Target sequence: MRSIVEYLERVQILIKELSRVEIERYEEQVLSEERGNLRIRLRFFDNSLLEISEAIHIMKETFTWLSYRYHYQNPDGSIIFRYDNTPHHPDVDTYPDHKHVGESVINAARPGIEKVLSEVKEHIKSKG

Starting binder sequence: GERVFKRTFLKDLVEKVKELGDPALAKKVLNYIADDDEDSAMGLANIAVTLFDVAKKLGNEKLKEVVKEVLKERNEEVRKYVKEKLKQNGFDLD

Predicted complex (target, then binder):
């Protein structure tokens, strides 16, 4: 089964393959073979910002995200989207998992880092 | 930038806490992670859940008190976040 270090290395590959992005923060905390924390802050060439935060626990050979926050914003700081599992929205069907789109909250399962990166790339592409 | 890439290995300290239930080591790990920003709260909650689980398995209430002590130094938003994550995992902070 996969370990935290193995997962973190796979994330590093995804991030290192990005073009035209500045890595403003990349922090990993390896707590054990089965627990870790991850904090990434990416500045894209259009000055939009993506923050990736995860608190991970491998339970019974499966990965569980105790906490995650994938927050994407315009250069002025206004939100474009955010996925998180903070239990503030009991009305959504995917509770505690949800997505913010501007001021709205909608149903969403955890997308994972790869899908979030794809969504950011599509947003940037749609502006040009 | 190389100065923004940081991997911190706390495994040996956490393992000793899990083996011994040592409150001083637990406090050291918590203080290394603790801060007042939202993302630090996520990491802090991860280890707090671990310490409450260890406290339950060892019958060691001192580990719970250490978590409370560290959280007193955090802002209200961090304390509420960690409290809620503990609750989601079947633990009460108070």
């Amino acid at each position: 089964m996969r370990s935290i270090v193995e997962y973190l290395e796979r994330v590093q590959i995804l991030i290192k393959e990005l073009s035209r992005v500045e890595i403003e923060r990349y922090e990993e905390q390896v707590l054990s073979e089965e627990r870790g924390n991850l904090r990434i802050r990416l500045r894209f060439f259009d000055n939009s910002l993506l923050e990736i935060s995860e608190a991970i626990h491998i339970m019974k050979e499966t990965f569980t995200w105790l906490s995650y926050r994938y927050h994407y914003q315009n250069p002025d700081g206004s939100i474009i989207f955010r996925y998180d599992n903070t239990p503030h929205h009991p009305d959504v069907d995917t509770y505690p998992d949800h997505k913010h789109v501007g001021e709205s909250v909608i149903n969403a399962a955890r997308p994972g880092i790869e899908k979030v990166l794809s969504e950011v790339k599509e947003h940037i592409k749609s502006k040009g | 930038g190389e100065r923004v890439f940081k991997r911190t290995f706390l495994k040996d300290l956490v393992e000793k806490v899990k083996e011994l239930g040592d409150p001083a080591l637990a406090k050291k790990v918590l203080n290394y992670i603790a801060d007042d920003d939202e993302d630090s709260a996520m990491g802090l909650a991860n280890i707090a859940v671990t310490l409450f689980d260890v406290a339950k398995k060892l019958g060691n209430e001192k580990l719970k008190e250490v978590v409370k002590e560290v959280l007193k130094e955090r802002n209200e938003e961090v304390r509420k976040y960690v409290k809620e994550k503990l609750k989601q995992n079947g633990f009460d902070l108070d």

The target is a bacterial DUF5655 domain-containing protein, and the binder is a 94-residue miniprotein. The site lies mostly on the target's β-strands. Binder strand 1 pairs with the target through backbone hydrogen bonds to Tyr26, Glu28 and Val30. Binder helix 3 lies against a surface that includes target Arg35, Asn37, Arg39, Ala55 and Leu66 through Arg69, with helix 5 reaching its edge.

All structures and binding outcomes here are computed, and none has been measured. Each variant carries one binder mutation and is compared with the incumbent, the best design up to that point, beginning with the starting sequence.

## A45K

For the A45K variant, predicted affinity falls sharply relative to the incumbent. Binder Ala45, in helix 3, only grazes target Leu66, and with lysine there the complex cannot be modelled reliably. A long, charged side chain probably does not fit this spot.

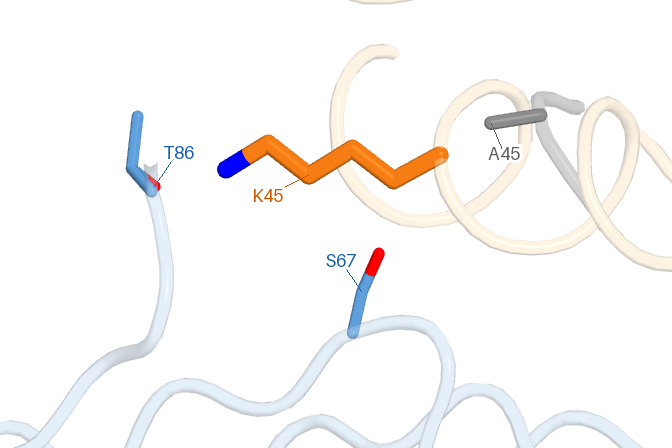
A45K laid onto the earlier design's pose near target Ser67 and Thr86, with the old side chain gray, the new one orange and target residues blue. These views use one predicted model apiece and draw its polar contacts as dashes; the text goes by what most predictions agree on, which may be fewer bonds.

## G43K

G43K appears to impair predicted binding. Binder Gly43, also in helix 3, just brushes target Asn37, and the lysine variant has no dependable binding pose. A glycine with little contact may still matter by letting the helix approach closely.

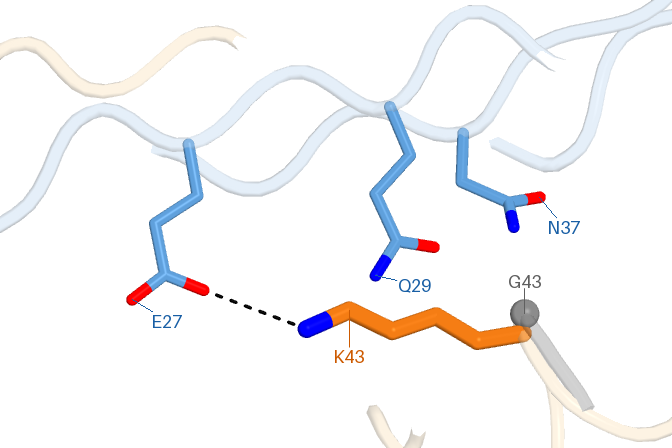
G43K with target Glu27, Gln29 and Asn37.

## N46E

Between N46E and the incumbent, the predicted advantage goes heavily to the incumbent. Binder Asn46, in helix 3, hydrogen-bonds to target Arg35 and Asn37 and to the backbone of Gly36 and Ile56, while resting against Ala55 and Leu66. The variant's placement is uncertain. An amide both donates and accepts hydrogen bonds, whereas the longer, charged glutamate only accepts, which may spoil the match.

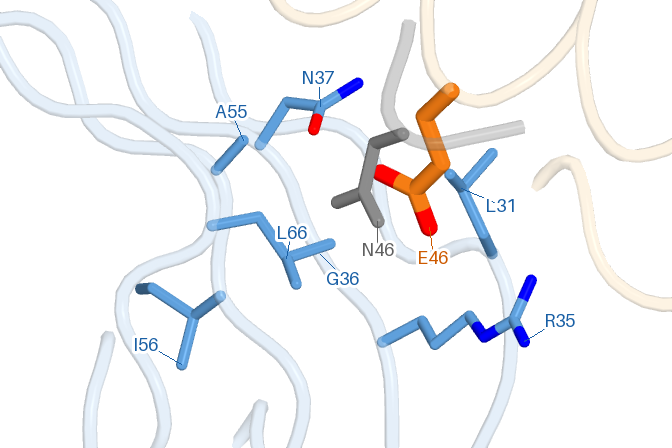
N46E with target Arg35, Gly36, Asn37, Ile56 and neighbors.

## E84D

With E84D, expected affinity stays about level. Binder Glu84, in helix 5, skims target Pro87, and the shorter aspartate makes no consistent contact, so the position seems peripheral. Binder Val4 also loses its backbone hydrogen bond to target Tyr26, at no evident cost. The incumbent stays.

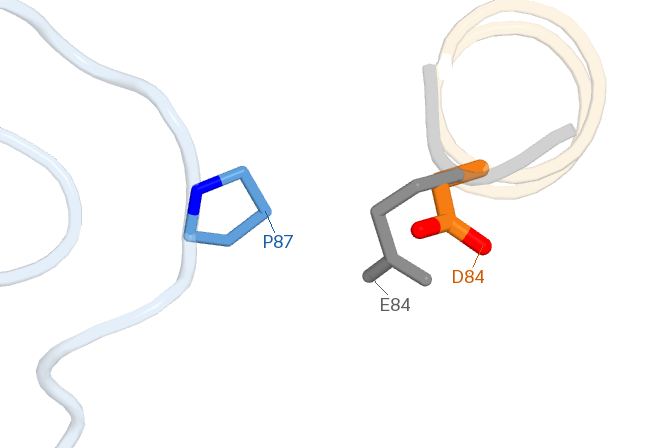
E84D beside target Pro87.

## N46I

N46I appears to impair binding severely in the prediction, and no trustworthy pose emerges. Isoleucine might seem to suit target Ala55 and Leu66, but its side chain cannot replace asparagine's hydrogen bonds and would likely leave polar target groups unpartnered.

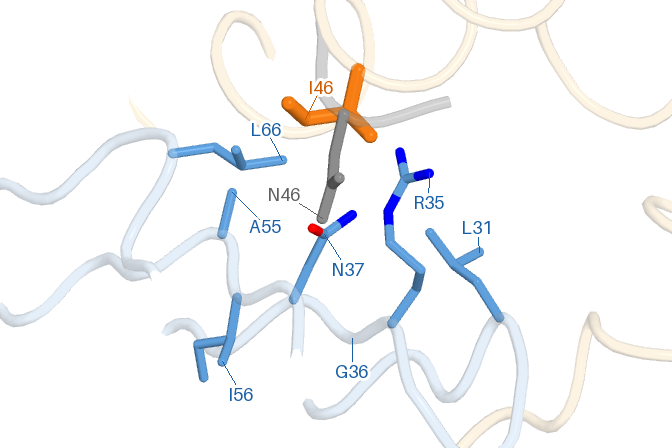
N46I with target Arg35, Asn37, Ala55, Leu66 and neighbors.

## E38K

E38K against the incumbent is roughly a tie in computed binding, so it is not kept. Binder Glu38, in helix 3, forms a salt bridge with target Arg69, which the lysine hardly contacts. The backbone bond from binder Val4 to target Tyr26 disappears here too. Tolerance of a charge reversal suggests that the salt bridge contributes little.

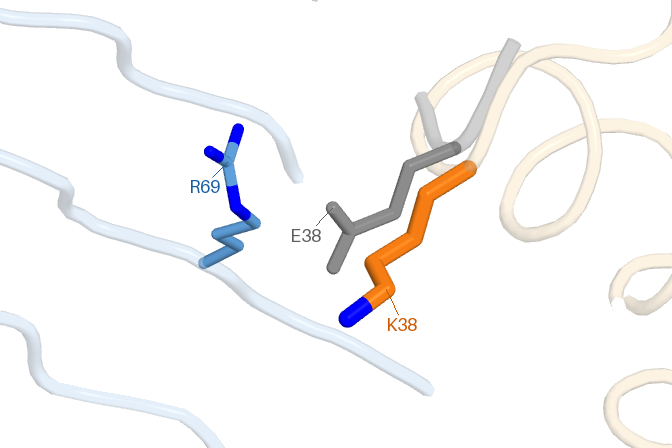
E38K beside target Arg69.

## N46A

For the N46A variant, predicted affinity drops steeply, and the binder's position becomes uncertain. Alanine is small and favors helices, so crowding is an unlikely cause. Losing the amide's bonds around target Arg35 and Asn37 is the simpler explanation.

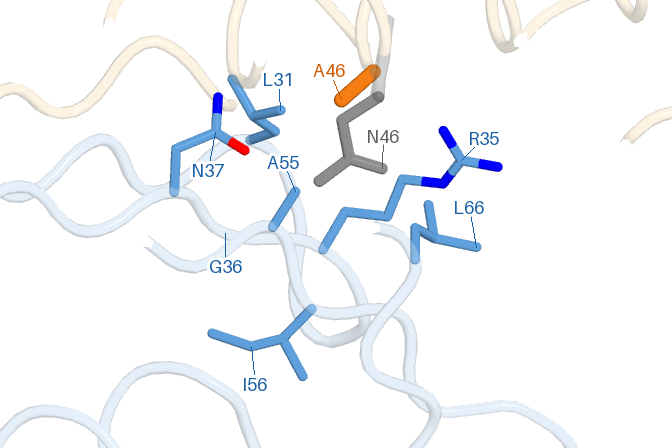
N46A with target Arg35, Gly36, Asn37, Ile56 and neighbors.

## R7E

R7E is predicted to weaken binding greatly. Binder Arg7, in strand 1, lies against target Glu28 and Val30 and forms a salt bridge with Glu28. The variant yields no reliable complex. Glutamate would put like charges together beside the strand pairing, probably disturbing it.

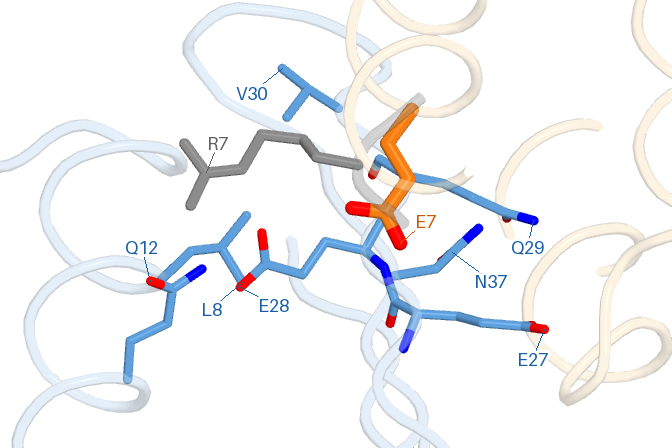
R7E laid onto the earlier design's pose, with target Glu28, Val30 and neighbors.

## N46H

Comparing N46H with the incumbent, the prediction strongly favors the incumbent. The variant cannot be placed with confidence. Histidine can donate and accept hydrogen bonds, but its larger ring presumably cannot reproduce asparagine's geometry among target Arg35, Asn37 and the nearby backbone.

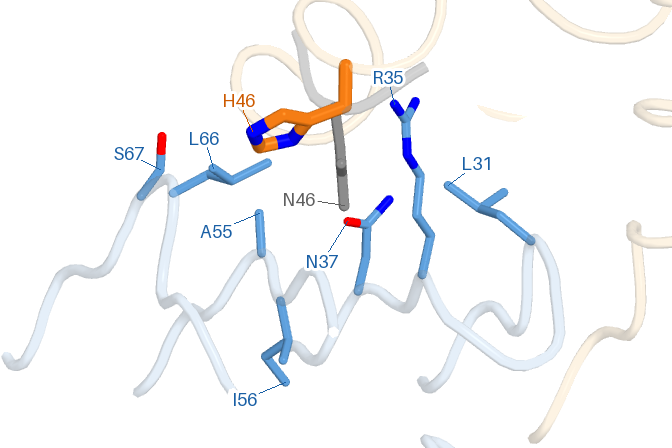
N46H with target Arg35, Asn37, Ile56, Leu66 and neighbors.

## D37N

With D37N, modelled affinity is essentially unchanged, and the incumbent stands. Binder Asp37, in the loop before helix 3, forms a salt bridge with target Arg39, while neutral asparagine scarcely reaches it. Binder Val4 again loses its bond to target Tyr26. The charge pair seems dispensable, perhaps because water competes for it.

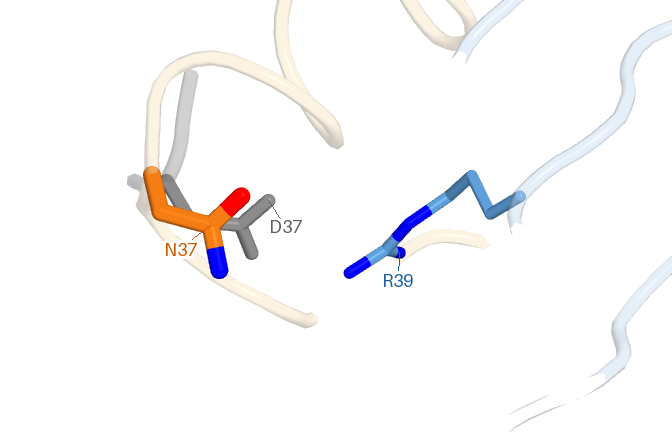
D37N beside target Arg39.

## T50V

T50V appears to improve predicted binding greatly, and it becomes the incumbent. Binder Thr50, in helix 3, both hydrogen-bonds to and leans on target Arg35. Valine has a similar shape, with a methyl in place of the hydroxyl, and keeps only the packing. It may suit the nonpolar stretch of the arginine side chain better.

Elsewhere, binder Asn46 trades packing on target Leu66 for packing on Arg35, and binder Asp37 gains a salt bridge to target Arg25. The hydrogen bonds from binder Val4 to target Tyr26 and from binder Ser40 to target Arg39 are lost. The gain may therefore not be purely local.

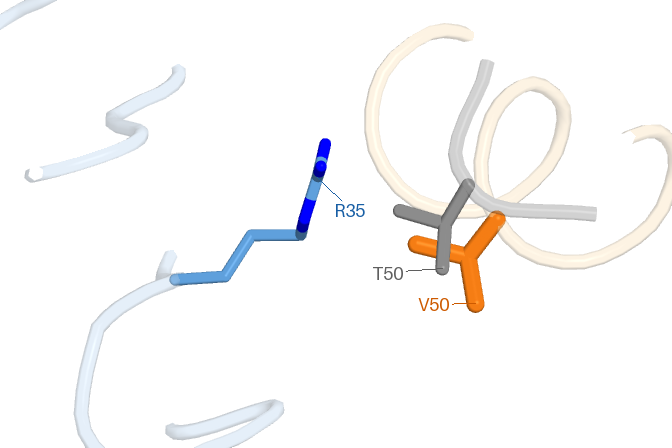
T50V beside target Arg35.

## G43V

Between G43V and the new incumbent, the incumbent has a large predicted advantage. Binder Gly43 now hydrogen-bonds through its backbone to target Asn37, while the valine variant gives no credible pose. As with lysine, there seems to be too little room for the side chain.

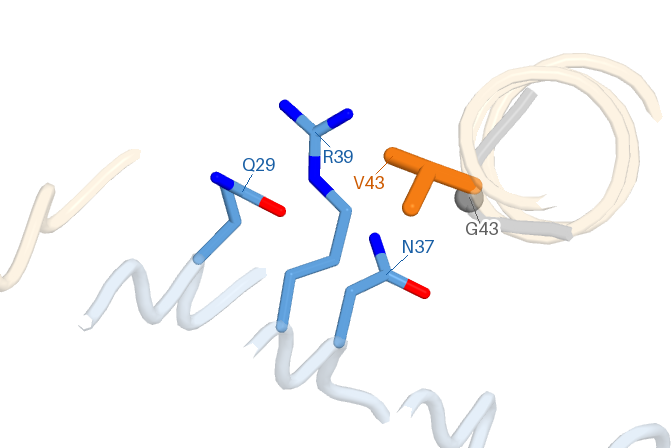
G43V with target Gln29, Asn37 and Arg39.

## D35K

For the D35K variant, expected affinity holds roughly steady, and the mutation is dropped. Binder Asp35, a loop residue, forms a salt bridge with target Arg39 in the incumbent. Lysine finds no lasting partner, while binder Glu84 settles against target Pro87. A flexible lysine can probably just turn toward solvent.

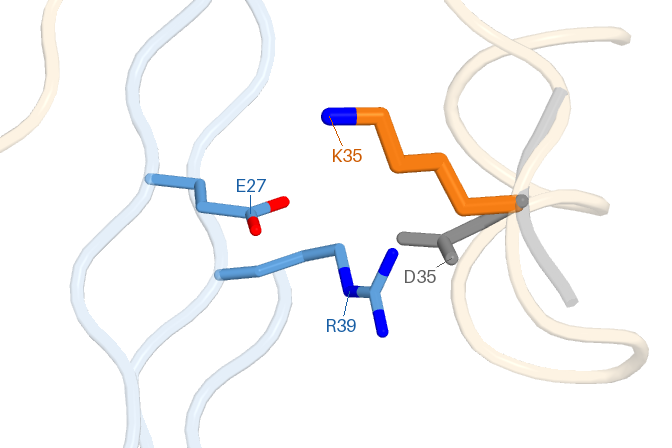
D35K with target Glu27 and Arg39.

## D39Q

D39Q appears to have little effect on computed binding, so the incumbent remains. Binder Asp39, in helix 3, forms a salt bridge with target Arg69 but sits near the like-charged Glu51. Glutamine removes both interactions. It hydrogen-bonds to target Arg25, Ser53 and the backbone of Ile40 and Ile52, and rests against Arg39 and Glu51.

Meanwhile, binder Glu38 pairs with target Arg69, and binder Asn46 loses its bond to the backbone of target Ile56. Gains and losses may cancel, so more contacts need not mean a better design.

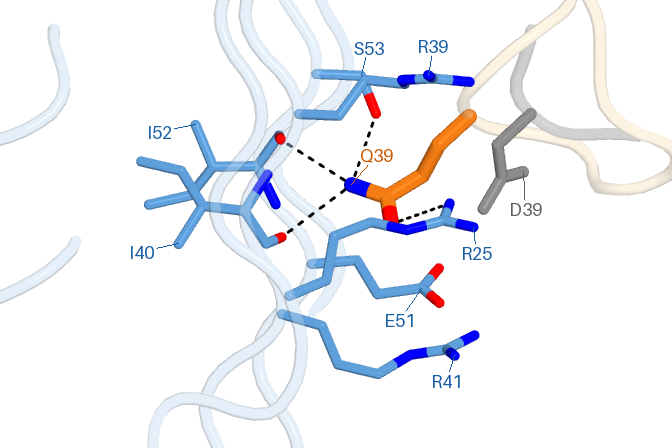
D39Q with target Arg25, Arg39, Glu51, Ser53 and neighbors.

## N46G

Set against N46G, the incumbent is far ahead in predicted binding. Glycine gives up asparagine's hydrogen bonds and makes only faint contact with target Arg35 and Leu66. Binder Glu38 gains a salt bridge to target Arg69, while binder Asp37 loses its own to target Arg25. Together, the substitutions at this position suggest that both the amide and its reach matter.

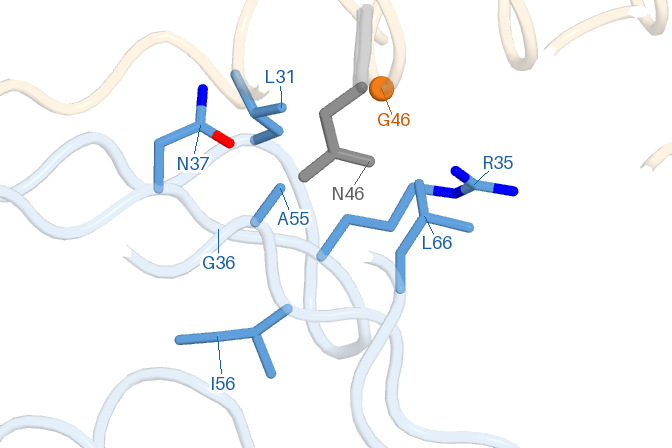
N46G with target Arg35, Asn37, Ile56, Leu66 and neighbors.

## F9N

With F9N, predicted affinity rises, and the variant becomes the incumbent. Binder Phe9, in strand 1, lies against target Val30, and asparagine does the same, so the aromatic ring seems unnecessary. Binder Asn46 also regains its packing on target Leu66. These contacts do not clearly explain the improvement.

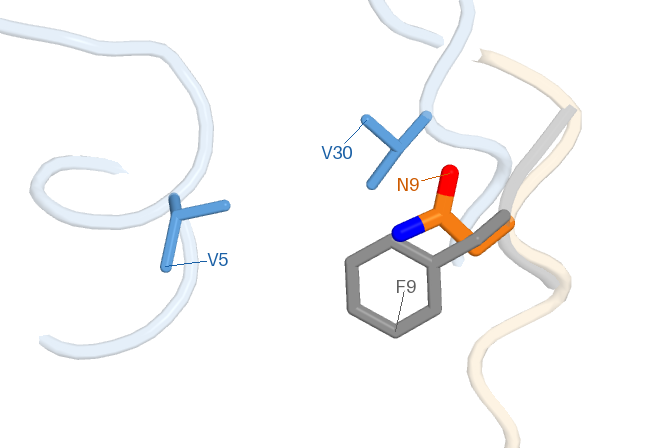
F9N with target Val5 and Val30.

## G43V with T50V and F9N

G43V appears to impair modelled binding severely on this background too. Binder Gly43 lightly touches target Asn37 and Ala55, whereas valine presses against Gln29, Asn37 and Arg39. Binder Glu38, Ser40 and Lys85 gain polar contacts with target Arg69, Arg39 and Ser67, respectively.

However, binder Asn46 loses its backbone hydrogen bond to target Arg35, its bond to the Ile56 backbone and its packing on Leu66. Added bulk plausibly shifts helix 3 and loosens Asn46, one turn along.

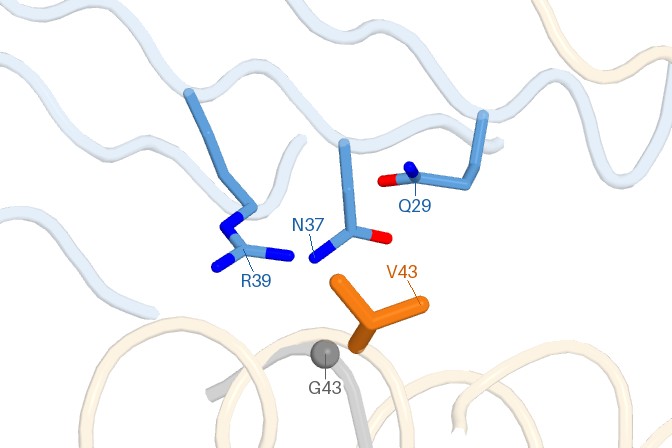
G43V with target Gln29, Asn37 and Arg39.

## The final design

The best design overall carries T50V and F9N. It has a confidently modelled interface and is predicted to bind far better than the start.

Final binder sequence: GERVFKRTNLKDLVEKVKELGDPALAKKVLNYIADDDEDSAMGLANIAVVLFDVAKKLGNEKLKEVVKEVLKERNEEVRKYVKEKLKQNGFDLD

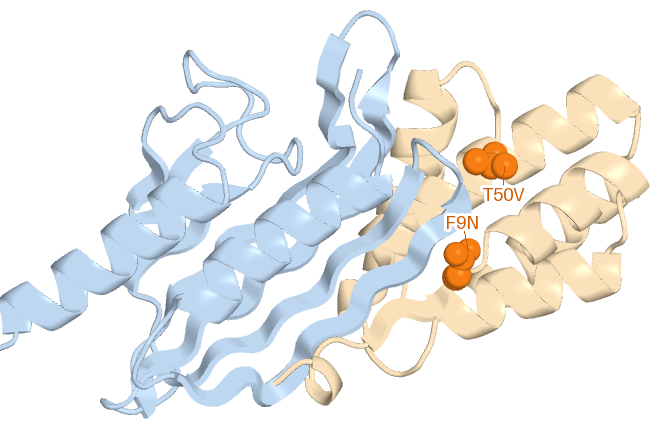
The whole final complex, with the target pale blue, the binder pale orange and side chains that differ from the start as orange spheres.

The predictions favor a binder that pairs a strand with target Tyr26, Glu28 and Val30 and seats a helix closely beside target Arg35 and Asn37. On the strand, they favor binder Arg7 opposite target Glu28, and asparagine over phenylalanine at position 9. On the helix, they favor the amide of Asn46, glycine at 43, small alanine at 45 and nonpolar valine at 50. Binder Phe5 and Met42 also pack against the target, though neither is tested.

Charges at binder positions 35, 37, 38 and 39 look negotiable when changed singly, and position 84 accepts a shorter acid. The changes to avoid, by these predictions, are an acid at 7, added bulk at 43 or 45, and replacement of Asn46.